Biochemist: The surface our nanobody covers is a largely helical face of a gammaproteobacterial toxin, together with a strand near the toxin's N-terminus.

The target sequence is: MSNYRLSPLAEEDLFKIISTTIESWGSAQAKVYAQTIDSALLKLAQYPDFGRERSDVYNGARSFPVEKHIVFYQVSDNGIDVARILHQRMDLSKHF

The starting nanobody is: QVQLVESGGALVQPGGSLRLSCAASGFDFYLLSMRWYRQAPGKEREWVAAIITIIGRTTYEDSVKGRFTISRDDARNTVYLQMNSLKPEDTAVYYCAALVVTRNPRTGRVELKEHWGQGTQVTVSS

The predicted pose of the binder on its target:
Amino acid sequence: MSNYRLSPLAEEDLFKIISTTIESWGSAQAKVYAQTIDSALLKLAQYPDFGRERSDVYNGARSFPVEKHIVFYQVSDNGIDVARILHQRMDLSKHF
Amino acid sequence: QVQLVESGGALVQPGGSLRLSCAASGFDFYLLSMRWYRQAPGKEREWVAAIITIIGRTTYEDSVKGRFTISRDDARNTVYLQMNSLKPEDTAVYYCAALVVTRNPRTGRVELKEHWGQGTQVTVSS
Repeated sequence: MSNYRLSPLAEEDLFKIISTTIESWGSAQAKVYAQTIDSALLKLAQYPDFGRERSDVYNGARSFPVEKHIVFYQVSDNGIDVARILHQRMDLSKHF
Repeated sequence: QVQLVESGGALVQPGGSLRLSCAASGFDFYLLSMRWYRQAPGKEREWVAAIITIIGRTTYEDSVKGRFTISRDDARNTVYLQMNSLKPEDTAVYYCAALVVTRNPRTGRVELKEHWGQGTQVTVSS
């Protein structure tokens, strides 16, 4: 079964996103947003080619937008390995 | 302040089973993740299993996959580790750790905090 794995940095990214959403919008909205991200990652694990090739970021990288964030990942044997989940307006040079 | 209490550690024979629990309690917190670690005598603490509680995603260290199962009681902020087919190598103190969001009631600001339990001893021996 295809699945996704979060790198330590991607897991930190996810928890910061949830924390920020709780602070701004409350825990109910944070749950919805986290579930939206989870569903998108599961879909990418099933269809790894959905994301754009991003070898400009690192060799083998792909990206896929989810709401206000962009998922950066690579294809793995059983799905995807998620490298980062960054806000769509972040400067990539500071995070890779 | 969030407190974690582990329970369920015991002496068990090889091939046996145990169920550990970790209960989180405190004021005005939101549980993001709960994790189990273990530390065998003379070794460094190692990660065993985790759950991202908001989405129910579970992950396991390779040596315990298929034998250990992490689950959550959503109503009680309690996480369980069901350990089956226990081996002497599983002997360790088992710790739970939680990542939580807490809100300062005076300012409304949030903080991410990691909390650790005191540990519970699991011994697998003939």

Numbering runs sequentially along each chain, without an antibody scheme. How do they meet?

Structural biologist: The structures and binding effects are all predictions, so experiments might show otherwise. CDR1 lies over target F15, I18 and I22, while binder R35 forms a salt bridge with target E11. CDR2 reaches from target F15 to the K31 to D38 stretch and the strand at N3 and Y4. CDR3 covers target F15, S19, I22 and E23. Each variant is built on and compared with the template, meaning the best design so far.

Biochemist: Is predicted binding diminished in the L32I variant that also changes R35, L32->I/R35->Y?

Structural biologist: Yes, greatly. In the template's CDR1, L32 rests on target F15 and I18, and R35 pairs with target E11. The variant has no reliable placement, so its contacts are unknown. Tyrosine cannot supply that salt bridge, though either change could be responsible.

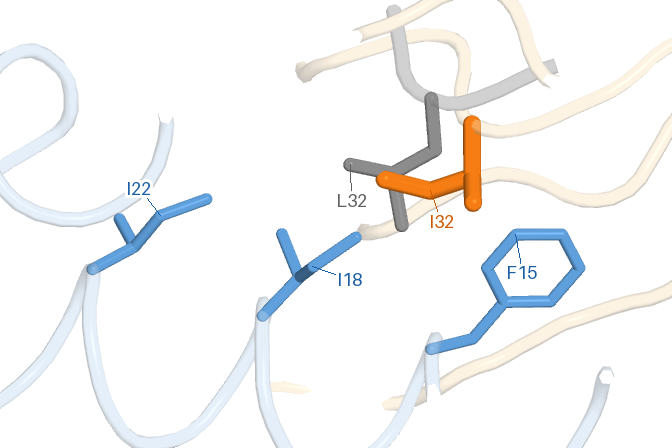
L32->I beside target F15, I18 and I22, with the old side chain gray, the new one orange and target residues blue. Here and below, any dashes link polar atoms that lie close in one sampled model; the description keeps to bonds found in a majority of the models.

Biochemist: For binding, is Y30->D/I54->L/I55->T an upgrade or a downgrade?

Structural biologist: A large predicted downgrade, with no trustworthy pose. Binder Y30 in CDR1 touches target I22 and S27. In CDR2, I54 meets target I18, K31 and A34, and I55 meets target A34, Q35 and D38. Aspartate and threonine may offer too little nonpolar surface here.

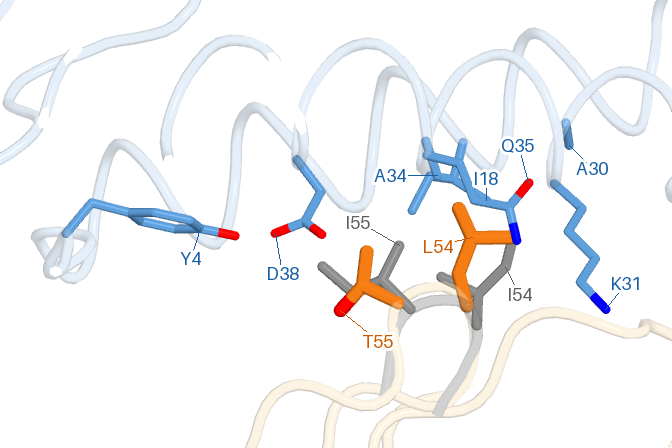
I54->L/I55->T laid onto the template's pose, near target I18, K31, A34, Q35 and D38.

Biochemist: Would you classify R57->S/K113->P as affinity-enhancing, affinity-reducing or neutral?

Structural biologist: Affinity-reducing, as modelled. Binder R57 in CDR2 hydrogen-bonds to target N3 and Y4, leans on Y4 and pairs with target D38. Serine retains only a hydrogen bond to Y4, probably for lack of reach. Binder I54 also loses target I18, and V101 loses target S19, while L112 gains target F15. CDR3 position 113 makes no lasting contact either way, but proline could reshape the loop.

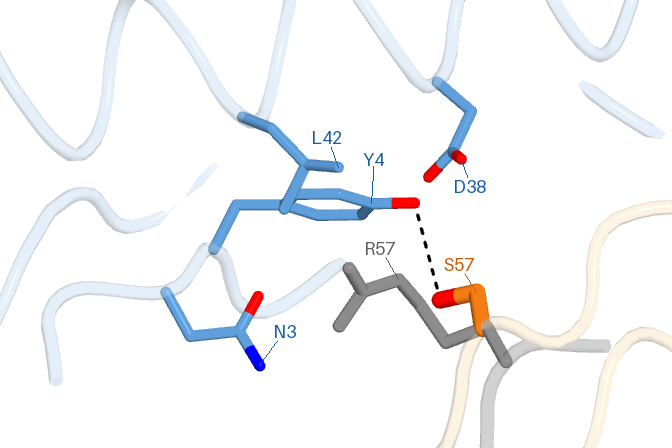
R57->S with target N3, Y4, D38 and L42.

Biochemist: Is binding diminished in I54->T/V101->K?

Structural biologist: No, it is predicted to be about the same, so the template stays. Binder T54 keeps target I18 and K31 but loses A34. In CDR3, lysine at 101 trades packing against target S19 and I22 for a salt bridge with E23. Meanwhile binder V110 lets go of target E23, and Y30 leaves target S27 and hydrogen-bonds to target S19. Gains and losses seem to cancel.

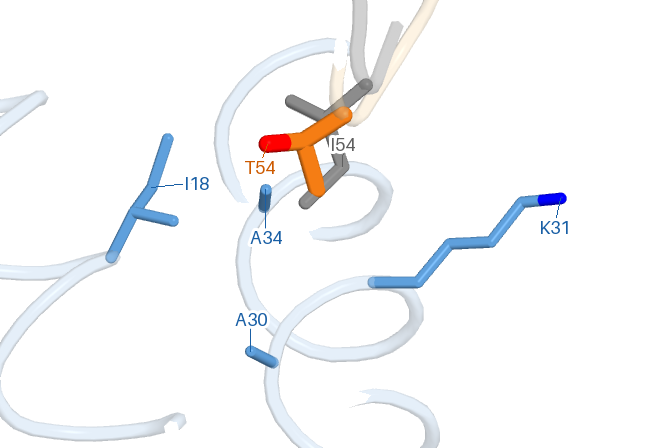
I54->T among target I18, A30, K31 and A34.

Biochemist: Is R57->M/R103->S an upgrade or a downgrade?

Structural biologist: A steep downgrade in computed binding, and the pose is uncertain. Methionine cannot reproduce binder R57's polar bonds to target N3, Y4 and D38. Serine is probably too short to replace the hydrogen bond from CDR3's R103 to the backbone of target I22.

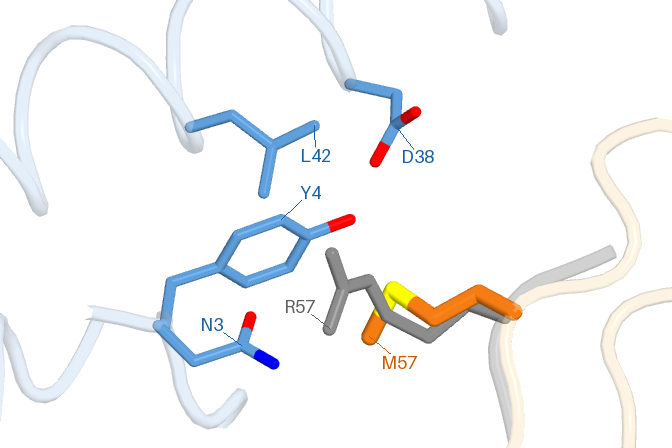
R57->M superimposed on the template's pose, beside target N3, Y4 and D38.

Biochemist: How would you classify Y30->W/R57->Q for affinity?

Structural biologist: Strongly affinity-reducing in the prediction, with no dependable complex. Tryptophan may be too bulky where binder Y30 meets target I22 and S27. Glutamine can hydrogen-bond, but lacks the length and charge that binder R57 brings to the target strand.

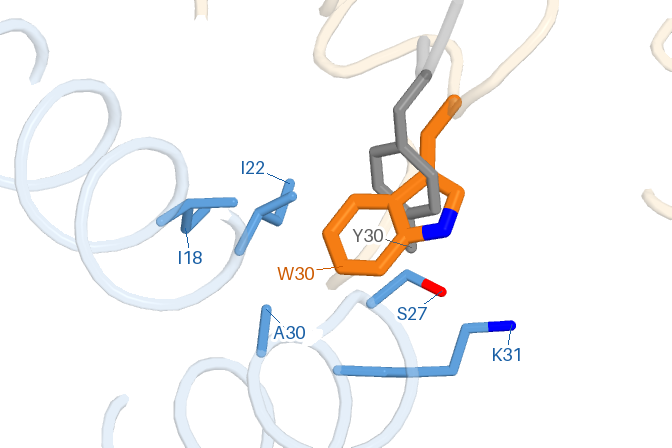
Y30->W near target I18, I22, S27 and K31.

Biochemist: Is binding diminished in I54->V/L112->I?

Structural biologist: No, predicted binding is enhanced, and this becomes the template. The smaller V54 gives up target I18 but keeps K31 and A34. In CDR3, I112 keeps leucine's contact with target S19 and adds F15. Covering more of that aromatic ring may help, although neither change is isolated. In this template, binder R57 no longer pairs with target D38, so that salt bridge appears dispensable.

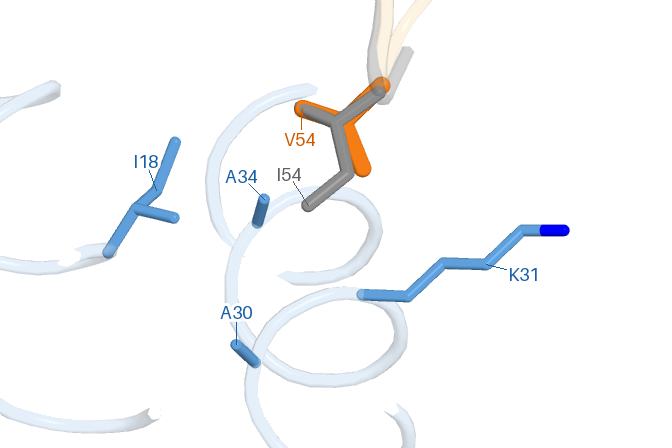
I54->V beside target I18, A30, K31 and A34.

Biochemist: Is L99->W/V110->K an upgrade or a downgrade?

Structural biologist: A large downgrade in modelled binding, without a convincing pose. Both positions are in CDR3, where L99 lies against target F15 and V110 against target S19 and E23. Tryptophan may crowd F15, and lysine may fit poorly despite the nearby negative charge.

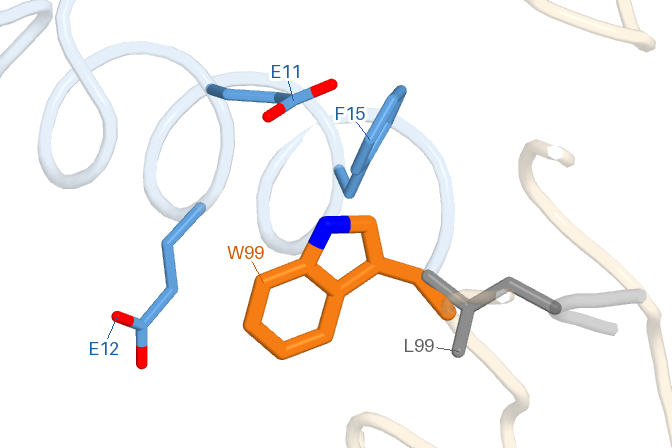
L99->W with target E11, E12 and F15.

Biochemist: Classify L32->P/R35->Y/R57->Q: affinity-enhancing, affinity-reducing or neutral?

Structural biologist: Predicted to be sharply affinity-reducing, with no clear placement. Proline could distort CDR1 where L32 covers target F15 and I18. Tyrosine removes the charge facing target E11, and glutamine may fall short of target N3 and Y4, which binder R57 reaches.

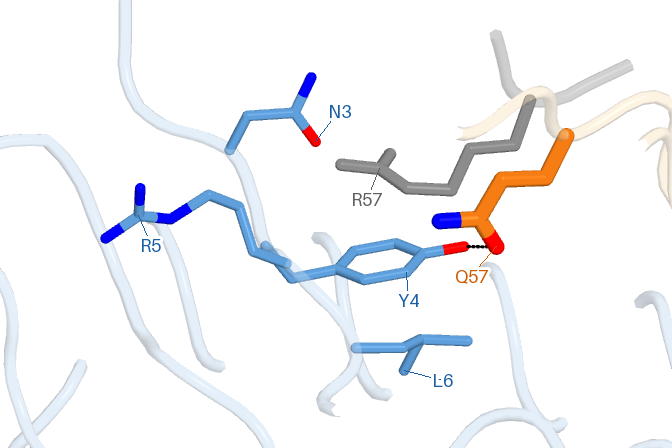
R57->Q alongside target N3, Y4, R5 and L6.

Biochemist: Is binding diminished in I52->Y/R57->I/V110->R?

Structural biologist: Yes, severely in the prediction, and the new contacts are unresolved. CDR2's I52 nestles against target L14 and F15, where tyrosine may not fit. Isoleucine at 57 has no side-chain hydrogen bonds to offer the target strand, and arginine at 110 may crowd target S19 and E23.

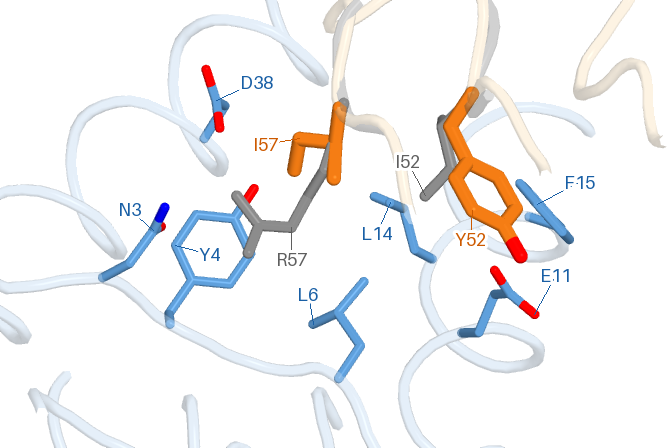
I52->Y/R57->I laid onto the template's pose, near target N3, Y4, L14 and F15.

Biochemist: Is S33->W/I52->K/V54->F an upgrade or a downgrade?

Structural biologist: A major predicted downgrade, lacking a credible pose. Binder S33 in CDR1 and I52 both touch target F15, while V54 meets target K31 and A34. Large rings replacing small side chains could clash, and lysine could bury a charge on a hydrophobic patch.

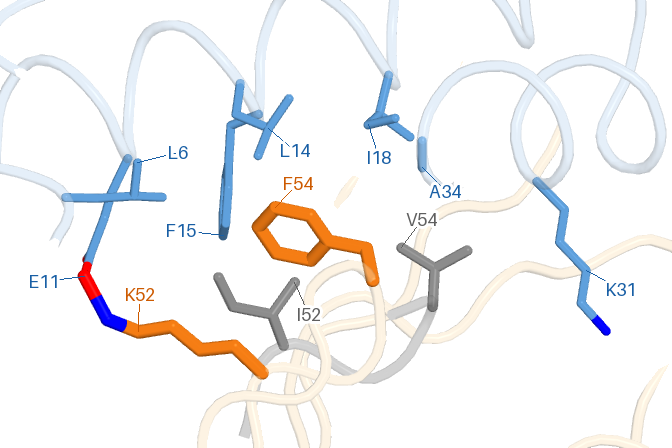
I52->K/V54->F with target L14, F15, I18, K31 and A34.

Biochemist: How does S33->V/I55->N/R109->N classify for affinity?

Structural biologist: Strongly affinity-reducing, as computed, with the arrangement left in doubt. Valine adds bulk where binder S33 meets target F15, and asparagine at 55 puts a polar group where isoleucine covers target A34, Q35 and D38. CDR3 also loses R109, the salt-bridge partner of target E23. Any of these could contribute.

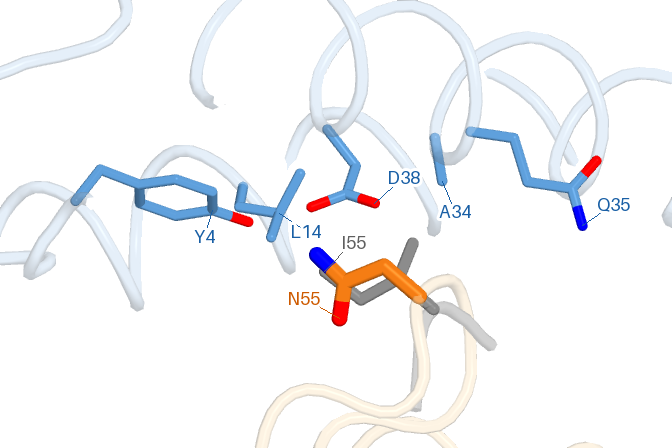
I55->N overlaid on the template's pose, beside target A34, Q35 and D38.

Biochemist: Is binding diminished in I52->L/R57->I?

Structural biologist: Yes, it is expected to be far weaker, and no reliable pose emerges. Leucine preserves binder I52's hydrophobicity but would present a different shape to target L14 and F15. Losing binder R57's hydrogen bonds to target N3 and Y4 is a plausible cause, though not an isolated one.

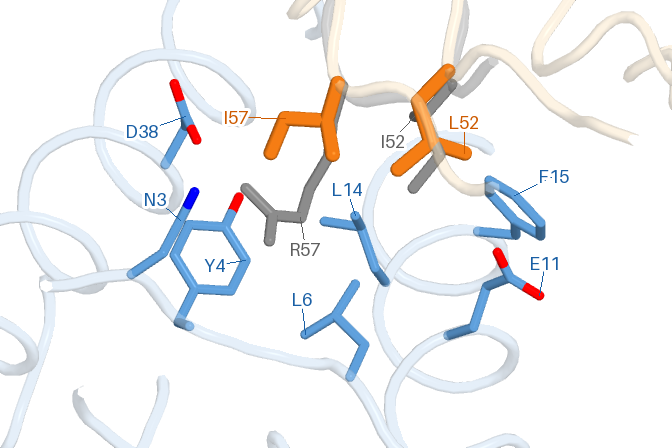
I52->L/R57->I placed on the template's pose, near target N3, Y4, L14 and F15.

Biochemist: Is Y30->R/L32->I an upgrade or a downgrade?

Structural biologist: A large predicted downgrade, again with uncertain placement. Binder Y30 in this template lies over target I18, I22 and S27, a largely nonpolar spot that may disfavor arginine. Isoleucine branches closer to the backbone than binder L32, which could spoil the fit against target F15 and I18.

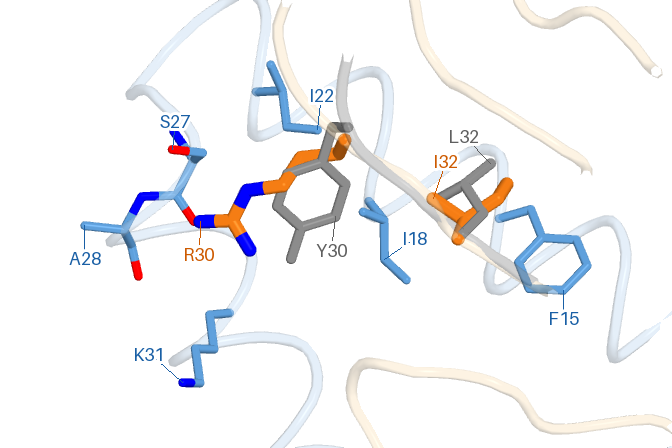
Y30->R/L32->I laid onto the template's pose, with target F15, I18, I22 and S27.

Biochemist: Is R57->K/L99->V affinity-enhancing, affinity-reducing or neutral?

Structural biologist: Affinity-enhancing in the prediction, so both changes enter the template. Like the arginine, binder K57 hydrogen-bonds to target N3 and the Y4 backbone and rests against Y4. Binder V99 touches target F15 as leucine does. These unchanged contacts do not explain the gain.

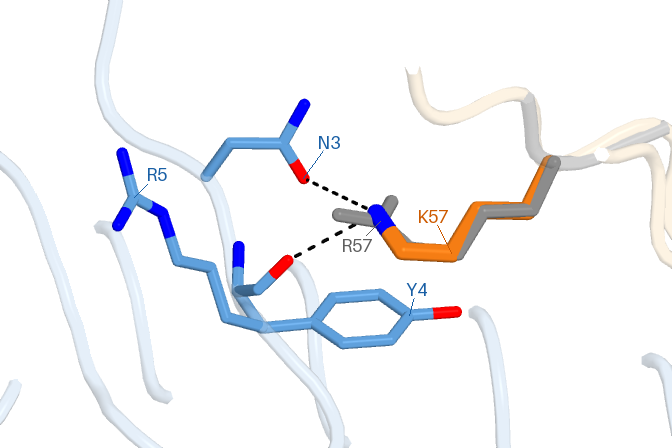
R57->K beside target N3, Y4 and R5.

Biochemist: Is binding diminished in Y30->I/R103->K/V110->T?

Structural biologist: No, modelled binding is enhanced, and the template takes these changes. Binder V110 merely rests against target S19 and E23. The similarly sized threonine hydrogen-bonds to both and lies against target I22 and E23, so its hydroxyl plausibly suits this polar edge. Binder I30 keeps target I22 and exchanges I18 and S27 for K31. Position 103 goes from grazing target I22 and E23 to no persistent contact. Binder F29 also gains target I22, and I52 gains target E11. No single change can take the credit.

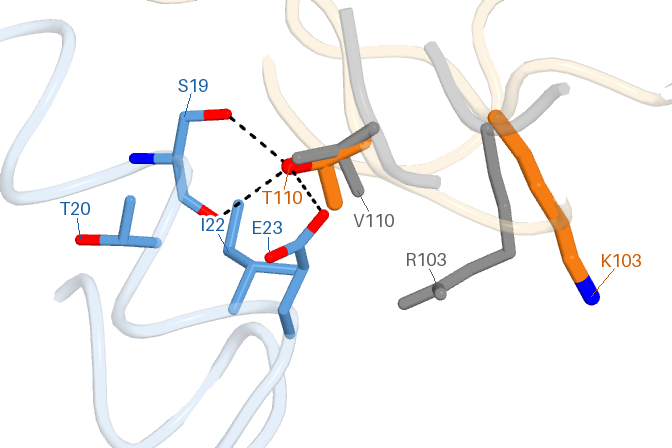
R103->K/V110->T with target S19, T20, I22 and E23.

Biochemist: Which design is best overall?

Structural biologist: The one carrying Y30->I/I54->V/R57->K/L99->V/R103->K/V110->T/L112->I. It is predicted to bind far better than the start, with a confidently modelled interface.

Its sequence is: QVQLVESGGALVQPGGSLRLSCAASGFDFILLSMRWYRQAPGKEREWVAAIITVIGKTTYEDSVKGRFTISRDDARNTVYLQMNSLKPEDTAVYYCAAVVVTKNPRTGRTEIKEHWGQGTQVTVSS

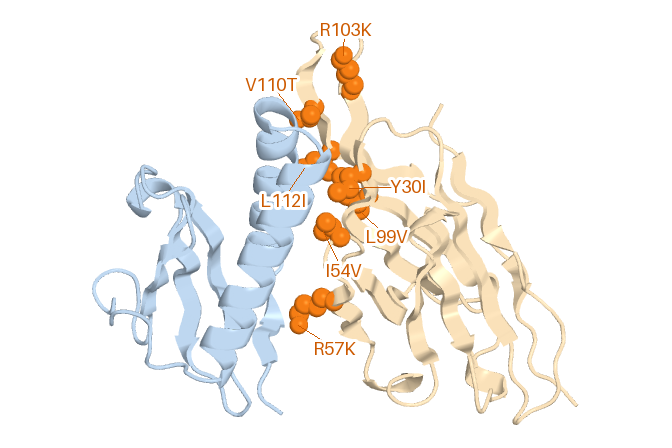
The whole final complex, with the target pale blue, the binder pale orange and side chains that differ from the start as orange spheres.

Biochemist: What does this target want from a binder?

Structural biologist: The predictions favor modest aliphatic side chains over the hydrophobic center. Binder L32, I52, V99 and I112 surround target F15, along with the small S33. Binder I30 and V101, joined by F29, cover target I22, while V54 and I55 flank target A34.

Around the rim they favor polar partners: binder R35 for target E11, R109 for target E23, threonine at 110 for target S19 and E23, and a long, positive hydrogen-bond donor at 57 for target N3 and Y4.

Because the changes come in groups, what to avoid is inferred. In the binder, the predictions argue against large rings at 33, 52, 54 and 99, charges at 30, 52 and 110, polar residues at 55, and uncharged ones at 35 and 57. Even swapping leucine and isoleucine at 32, 52 or 54 appears only in much poorer variants, suggesting that shape matters here as well as hydrophobicity.